Side-chain substitutions in a minibinder against an SseB domain protein

The target was an SseB protein N-terminal domain-containing protein from Oscillospiraceae.

Target sequence: MANQNLQISGKISNEKIDNKGLIESIAEMRKEFNPDSQNKVINNALRSTFLVPAMLEKNQELVADKDNHVQFQDKQTAKFMLVNKNVKNENGEEQTISYFPVFTSKEAMDEMRKTTDQNFMPFAMKFADIANLTENTPNVSGFVIDPFTKEHNLPFTKPMLESIKQTLINFKKSREAAVKAAEEATGESAPNITVNSNKDEV

Starting binder sequence: MSEKFEKFFKNPLKALKELEKETGRKASDLFMDKKGFIFSEIENTIKDGILTWKDKDGKKYETPLKPNEFKN

Predicted structure:
């Protein structure tokens, strides 16, 4: 059975990644740390695609990804980069915390290239796929957006991701209950409910 | 759906404050200092819904991929 839950774009040279809104919302949250600014950051992040440093084995072609994500195929191996830091826990014991680094731009990723000799390439991944990868990787504490950028670095720890996941689950349940209530009121299946049905142009 | 998303996350970054307590530093500053970071890699292979990965000692594990609950 094919795995439909993890998708990675193998090449991004022809793909535009624009995270200006996310970057601005992080800066705003740092000025005014409150529930509204936090929700804006999370909503932007949920819609974002990031550059993730990784390496593929050399027997795989590197092809421009236009409309599809590269799924891992049989016998493919990808090596994802980590940032690790030694800290002390509440008991004074040394611990290593490990995070997947993810980047809003090539410029942000280039800060990482200045600190390592490893040759990696950028893979485009959506927030949901990064979060799912993080959840499935037990030795990792989370991921961090733009880890070496002063103005908009932001960690997403596993407890934060769990909180986001539960909120999304609860939101889906509320949407399903509203559709069911509409069907009971009319005796018919509810029409497709669209959050925002306007399209730009036309 | 007519609700705006602006307020449906209650206390969404509580875990971020917990990280700040654990490390004694603001989260925004935790990753600014390039000194003391060690880069490493994790080898991942995905086949038939199974993620194969290695720990630091090279021991291999298999983890069934969970449904992606971060998507709609």
């Amino acid at each position: 059975m094919a795995n439909q839950n993890l998708q990675i774009s193998g090449k991004i040279s022809n793909e535009k990644i624009d995270n200006k809104g996310l970057i601005e919302s992080i800066a705003e949250m740092r000025k005014e740390f409150n529930p509204d600014s936090q929700n804006k950051v999370i909503n932007n992040a949920l819609r974002s695609t990031f550059l993730v440093p990784a390496m593929l084995e050399k027997n795989q072609e590197l092809v421009a990804d236009k409309d599809n994500h590269v799924q891992f195929q049989d016998k493919q191996t990808a090596k994802f980069m980590l940032v690790n830091k030694n800290v002390k826990n509440e008991n004074g014991e040394e611990q290593t915390i490990s995070y997947f680094p993810v980047f809003t731009s090539k410029e942000a990723m280039d800060e990482m290239r200045k600190t390592t000799d490893q040759n990696f390439m950028p893979f485009a991944m959506k927030f949901a796929d990064i979060a799912n990868l993080t959840e499935n990787t037990p030795n990792v504490s989370g991921f961090v957006i733009d880890p070496f950028t002063k103005e908009h670095n932001l960690p997403f720890t596993k407890p934060m991701l769990e909180s986001i996941k539960q909120t999304l689950i609860n939101f889906k349940k509320s949407r399903e209950a509203a559709v069911k209530a509409a069907e009971e009121a009319t005796g018919e299946s509810a029409p497709n409910i669209t959050v925002n049905s306007n399209k730009d142009e036309v | 759906m007519s609700e705006k998303f602006e307020k449906f996350f209650k206390n969404p970054l509580k875990a971020l404050k917990e990280l700040e307590k654990e490390t004694g530093r603001k989260a925004s500053d935790l990753f600014m200092d390039k000194k003391g970071f060690i880069f490493s890699e994790i080898e991942n292979t995905i086949k038939d819904g199974i993620l194969t990965w290695k720990d630091k000692d090279g021991k291999k594990y298999e983890t069934p991929l969970k449904p992606n609950e971060f998507k709609n």

All structures, and all effects of mutations on binding, were computed rather than measured.

1. The binder mutation F70R weakened predicted binding. It replaced an aromatic loop residue with a positively charged one. Neither the starting design nor the mutant could be placed reliably on the target, so no contact explained the difference. The starting design remained the current lead.

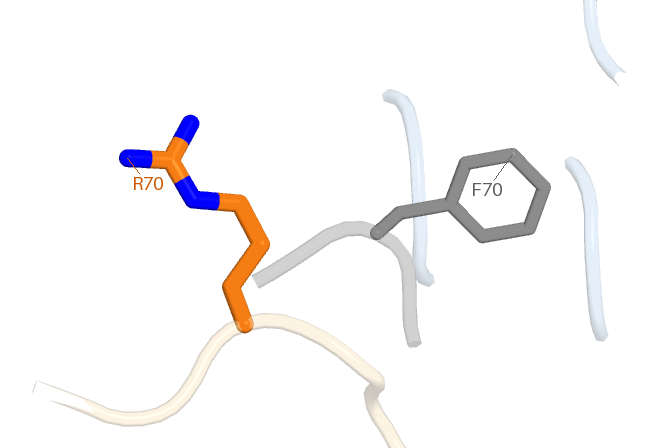
F70R, with the earlier binder overlaid on the new pose, the old side chain gray and the new one orange; target residues, blue in close-ups, are too distant to appear. Each close-up shows one of several predicted models, with close polar atoms joined by dashes; some don't hold up in repeat predictions, and the text doesn't count them.

2. G49T, in a binder loop, was computed to be unfavorable. Threonine allows fewer backbone conformations than glycine and may have strained the loop, but with the binding mode still uncertain, contacts offered no explanation. G49 was retained.

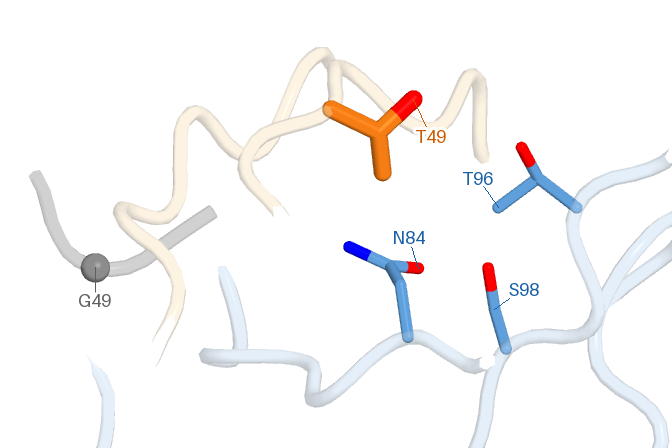
G49T near target N84, T96 and S98, with the earlier binder overlaid on the new pose.

3. With N44A, in the binder's first strand, the modelled interaction became much stronger. The binder now took up a defined position, in which the backbone of A44 hydrogen-bonded to the backbone of target A78. Such a bond needs no particular side chain, so the benefit was probably indirect: a small, nonpolar alanine may have suited the paired strands better than a polar amide. This mutant became the current lead.

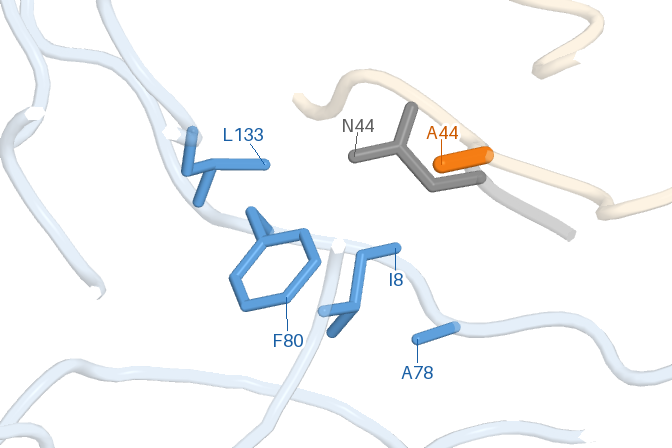
N44A with target I8, A78, F80 and L133.

4. Predicted binding was weaker after L30D, in the binder's second helix. The backbone hydrogen bond from this position to target K85 survived, and the aspartate also lay against that lysine. Elsewhere, binder R25 gained contact with target V87, but binder K7 lost target F171 and binder F9 lost target N39 and L46. Placing a negative charge near the lysine apparently did not make up for removing a hydrophobic side chain, and L30 was kept.

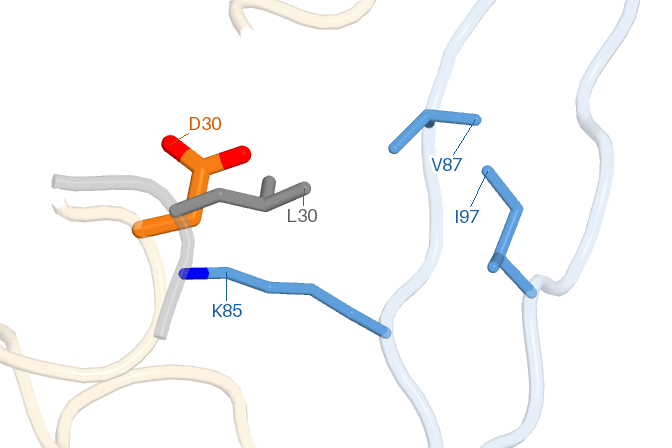
L30D with target K85, V87 and I97.

5. M32K, in the loop after the binder's second helix, strengthened the modelled interaction. Methionine had rested against target F148, T149 and K150, whereas lysine only grazed these residues and N153, so the local contacts did not explain the gain. It may have come from a wider adjustment: binder L19 reached target T157, binder F31 met target N153, and binder K35 formed a backbone hydrogen bond to target K85, although binder L13, L16 and K17 gave up contacts. M32K joined N44A in the current lead.

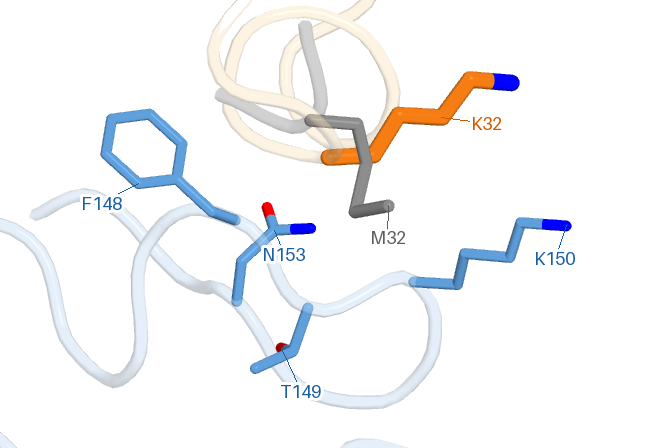
M32K with target F148, T149, K150 and N153.

6. The charge reversal K34E, in the same binder loop, made predicted binding weaker. Lysine had lain against target T115 and F148, while glutamate found no lasting partner. Lysine's longer hydrocarbon stem, and perhaps its positive charge near an aromatic ring, probably suited this patch better. New contacts elsewhere, including those of binder L51 and L65 with target Q7, did not compensate, and the mutation was dropped.

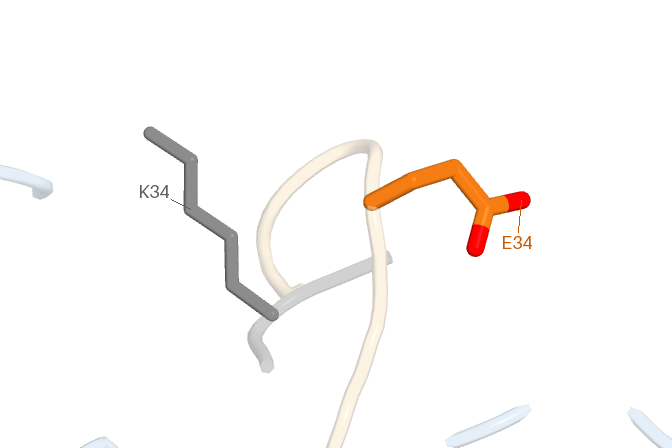
K34E, with the earlier binder overlaid on the new pose and no target residue near enough to draw.

7. E69F, in the binder's C-terminal loop, was computed to be unfavorable. Glutamate had touched both K165 and I169 on a target helix, but phenylalanine kept only K165. An acidic side chain was plausibly the better neighbor for that lysine, and the added hydrophobic bulk found no new partner. The current lead kept E69.

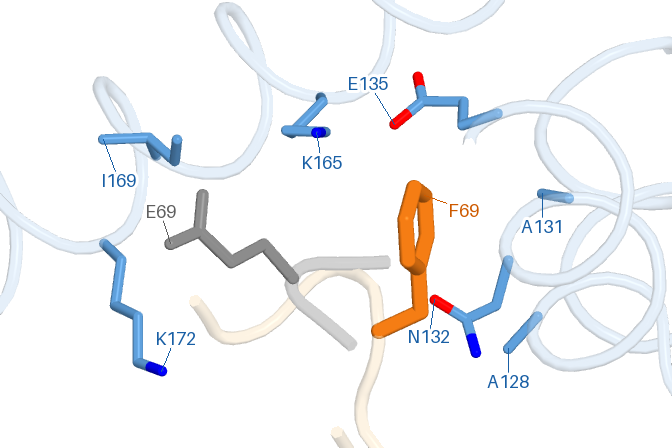
E69F with target residues including N132, E135, K165, I169 and K172.

8. The modelled interaction weakened with F70I. In the current lead, binder F70 nestled among the target's helical residues A128, A131, N132, L161 and K165. Isoleucine retained A128 and K165 and reached target L168, but lost the others. The smaller, branched side chain seemed unable to span the site as the ring had, so F70 stayed.

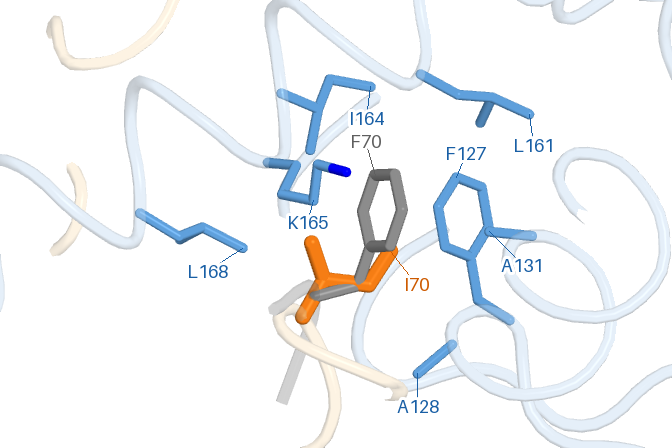
F70I with target residues including A128, A131, L161, K165 and L168.

9. F31Y, in the binder's second helix, left predicted binding far weaker. Phenylalanine had fitted against target Y99, V144, N153 and P155 while its backbone hydrogen-bonded to that of target F148. The tyrosine mutant had no dependable placement on the target. The added hydroxyl may have been crowded, or buried without a hydrogen-bonding partner, in a snug and largely nonpolar site. The mutant was set aside.

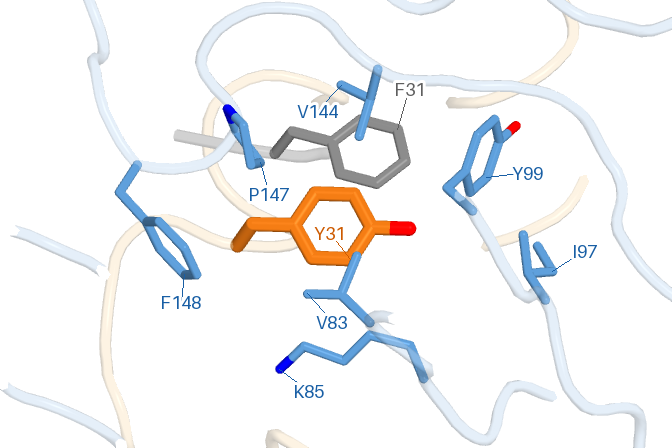
F31Y with target residues including V83, I97, Y99, V144 and F148.

10. E41D, in the binder's first strand, was computed to be highly unfavorable. Glutamate had formed a salt bridge with target K79, and with aspartate the complex could no longer be modelled with confidence. Because the charge was unchanged, the result suggested that reach mattered, although aspartate's lower preference for strands could also have contributed. E41 was retained.

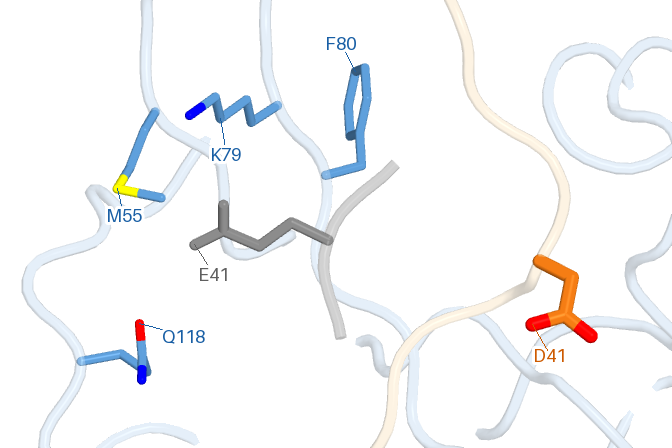
E41D overlaid on the earlier design's pose, with target M55, K79, F80 and Q118.

11. Predicted binding grew stronger with P12L, in the binder's first helix. Leucine preserved proline's contacts with target Q38 and I42 and added target M160. Nearby, binder F8 left target N39 and settled against I42, S163 and I164, while binder K7 and F9 lost their links to target F171 and N39, respectively. Leucine probably filled this largely hydrophobic surface better, and restoring a backbone NH may have steadied the helix. The current lead now carried N44A, M32K and P12L.

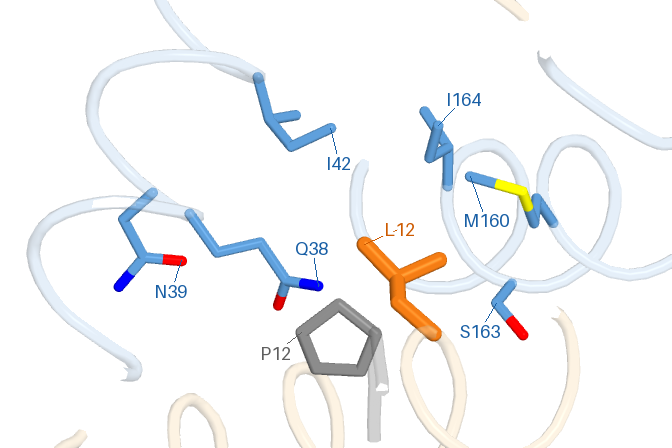
P12L with target Q38, N39, I42, M160, S163 and I164.

12. F9R, in the same binder helix, weakened the modelled interaction. The phenyl ring had covered target F33, N34, P35 and Q38, whereas arginine merely brushed target N39. Binder L12 also lost its contact with target Q38. A flexible, charged side chain appeared to be a poor substitute on a surface containing aromatic and proline rings, and the mutation was not kept.

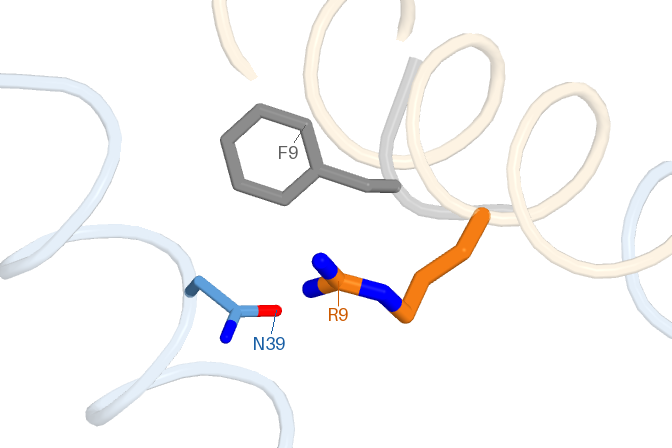
F9R near target N39, with the earlier binder overlaid on the new pose.

13. With F70L, predicted binding became much weaker. Binder F70 by now contacted target A128, A131, N132, E135, L161, K165 and L168, of which leucine held only A128 and K165. As with isoleucine, hydrophobicity alone seemed insufficient without the broad ring. The two mutants were made from different leads, so their penalties did not directly rank leucine against isoleucine. The current lead was unchanged.

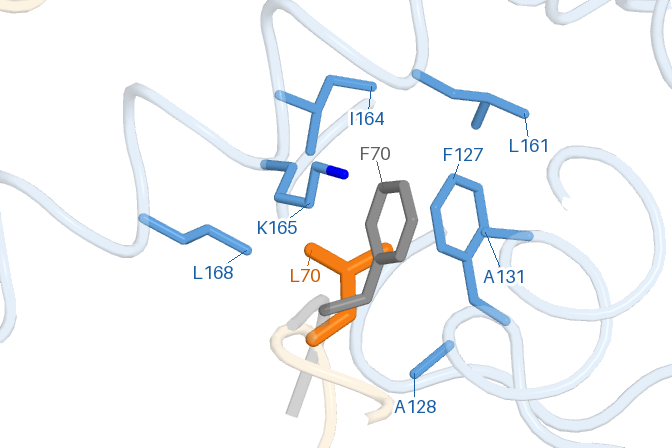
F70L with target residues including A128, A131, L161, K165 and L168.

14. The binder mutation L30K was computed to be unfavorable. Leucine had leaned on target I97 in the current lead, but lysine lost that contact and only skimmed target Y99. The binder's first helix also changed partners, with F8 exchanging target I42, S163 and I164 for L168. Together with L30D, this suggested that the position preferred a hydrophobic side chain to a charge of either sign. Leucine stayed.

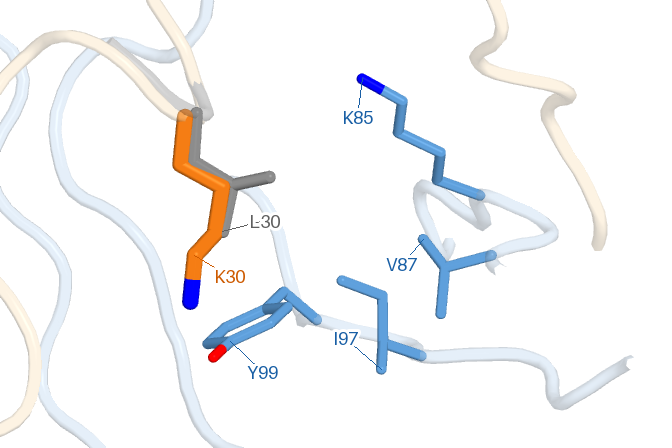
L30K with target K85, V87, I97 and Y99.

15. E43K, in the binder's first strand, made the modelled interaction far weaker. Glutamate had lain against target T77 and K79, while lysine kept only K79, bringing two positive side chains together. Repulsion was a likely cause of the penalty. More distant contacts also disappeared, those of binder F8 with target I42 and of binder F9 with target F33 and N34. The mutation was not carried forward.

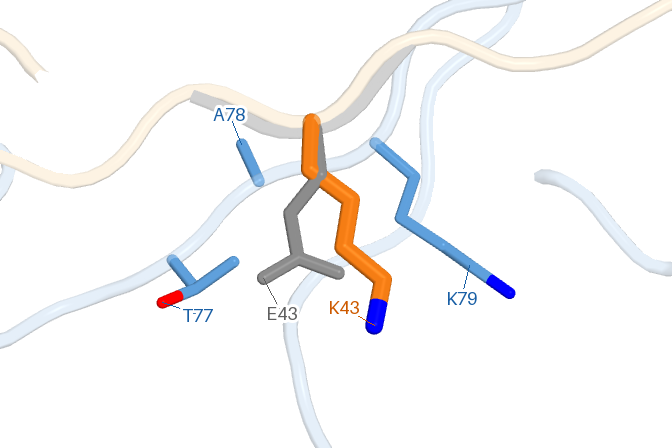
E43K with target T77, A78 and K79.

The best design combined P12L, M32K and N44A. Its predicted binding was far stronger than that of the starting design, and its interface was modelled with confidence.

Final binder sequence: MSEKFEKFFKNLLKALKELEKETGRKASDLFKDKKGFIFSEIEATIKDGILTWKDKDGKKYETPLKPNEFKN

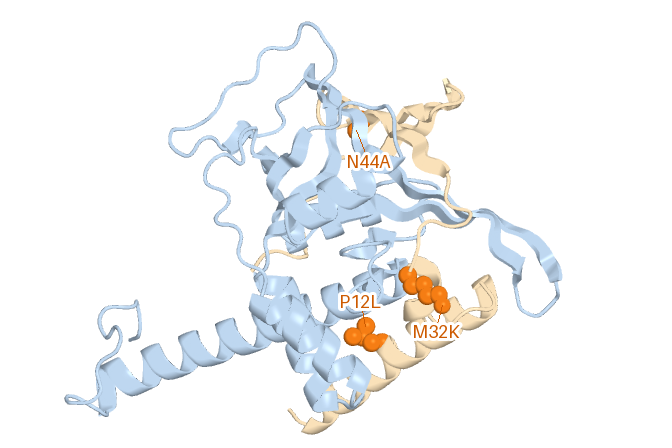
The final complex, with the target pale blue, the binder pale orange and the side chains introduced by P12L, M32K and N44A as orange spheres.

Overall, the predictions favored a binder whose first strand, from I38 to I46, paired with the target backbone between K75 and N84. On that strand they preferred alanine to asparagine at position 44, and glutamates at 41 and 43 beside target K79. They also favored phenylalanine at three binder positions: 9 against target F33 and P35, 31 against target Y99, V144 and P155, and 70 between the target helices bearing A128 and K165. Leucine suited binder position 12, near target I42 and M160, and position 30, near target I97. In the binder's loops, the preferred residues were lysine at 34 beside target F148, glutamate at 69 beside target K165 and, for less evident reasons, lysine at 32 and glycine at 49.

The models argued against charges at binder positions 9, 30 and 70, charge reversals at 34 and 43, and phenylalanine at 69. Seemingly conservative changes also called for caution: adding a hydroxyl at 31, shortening the acid at 41 and exchanging the ring for leucine at 70 each greatly weakened predicted binding.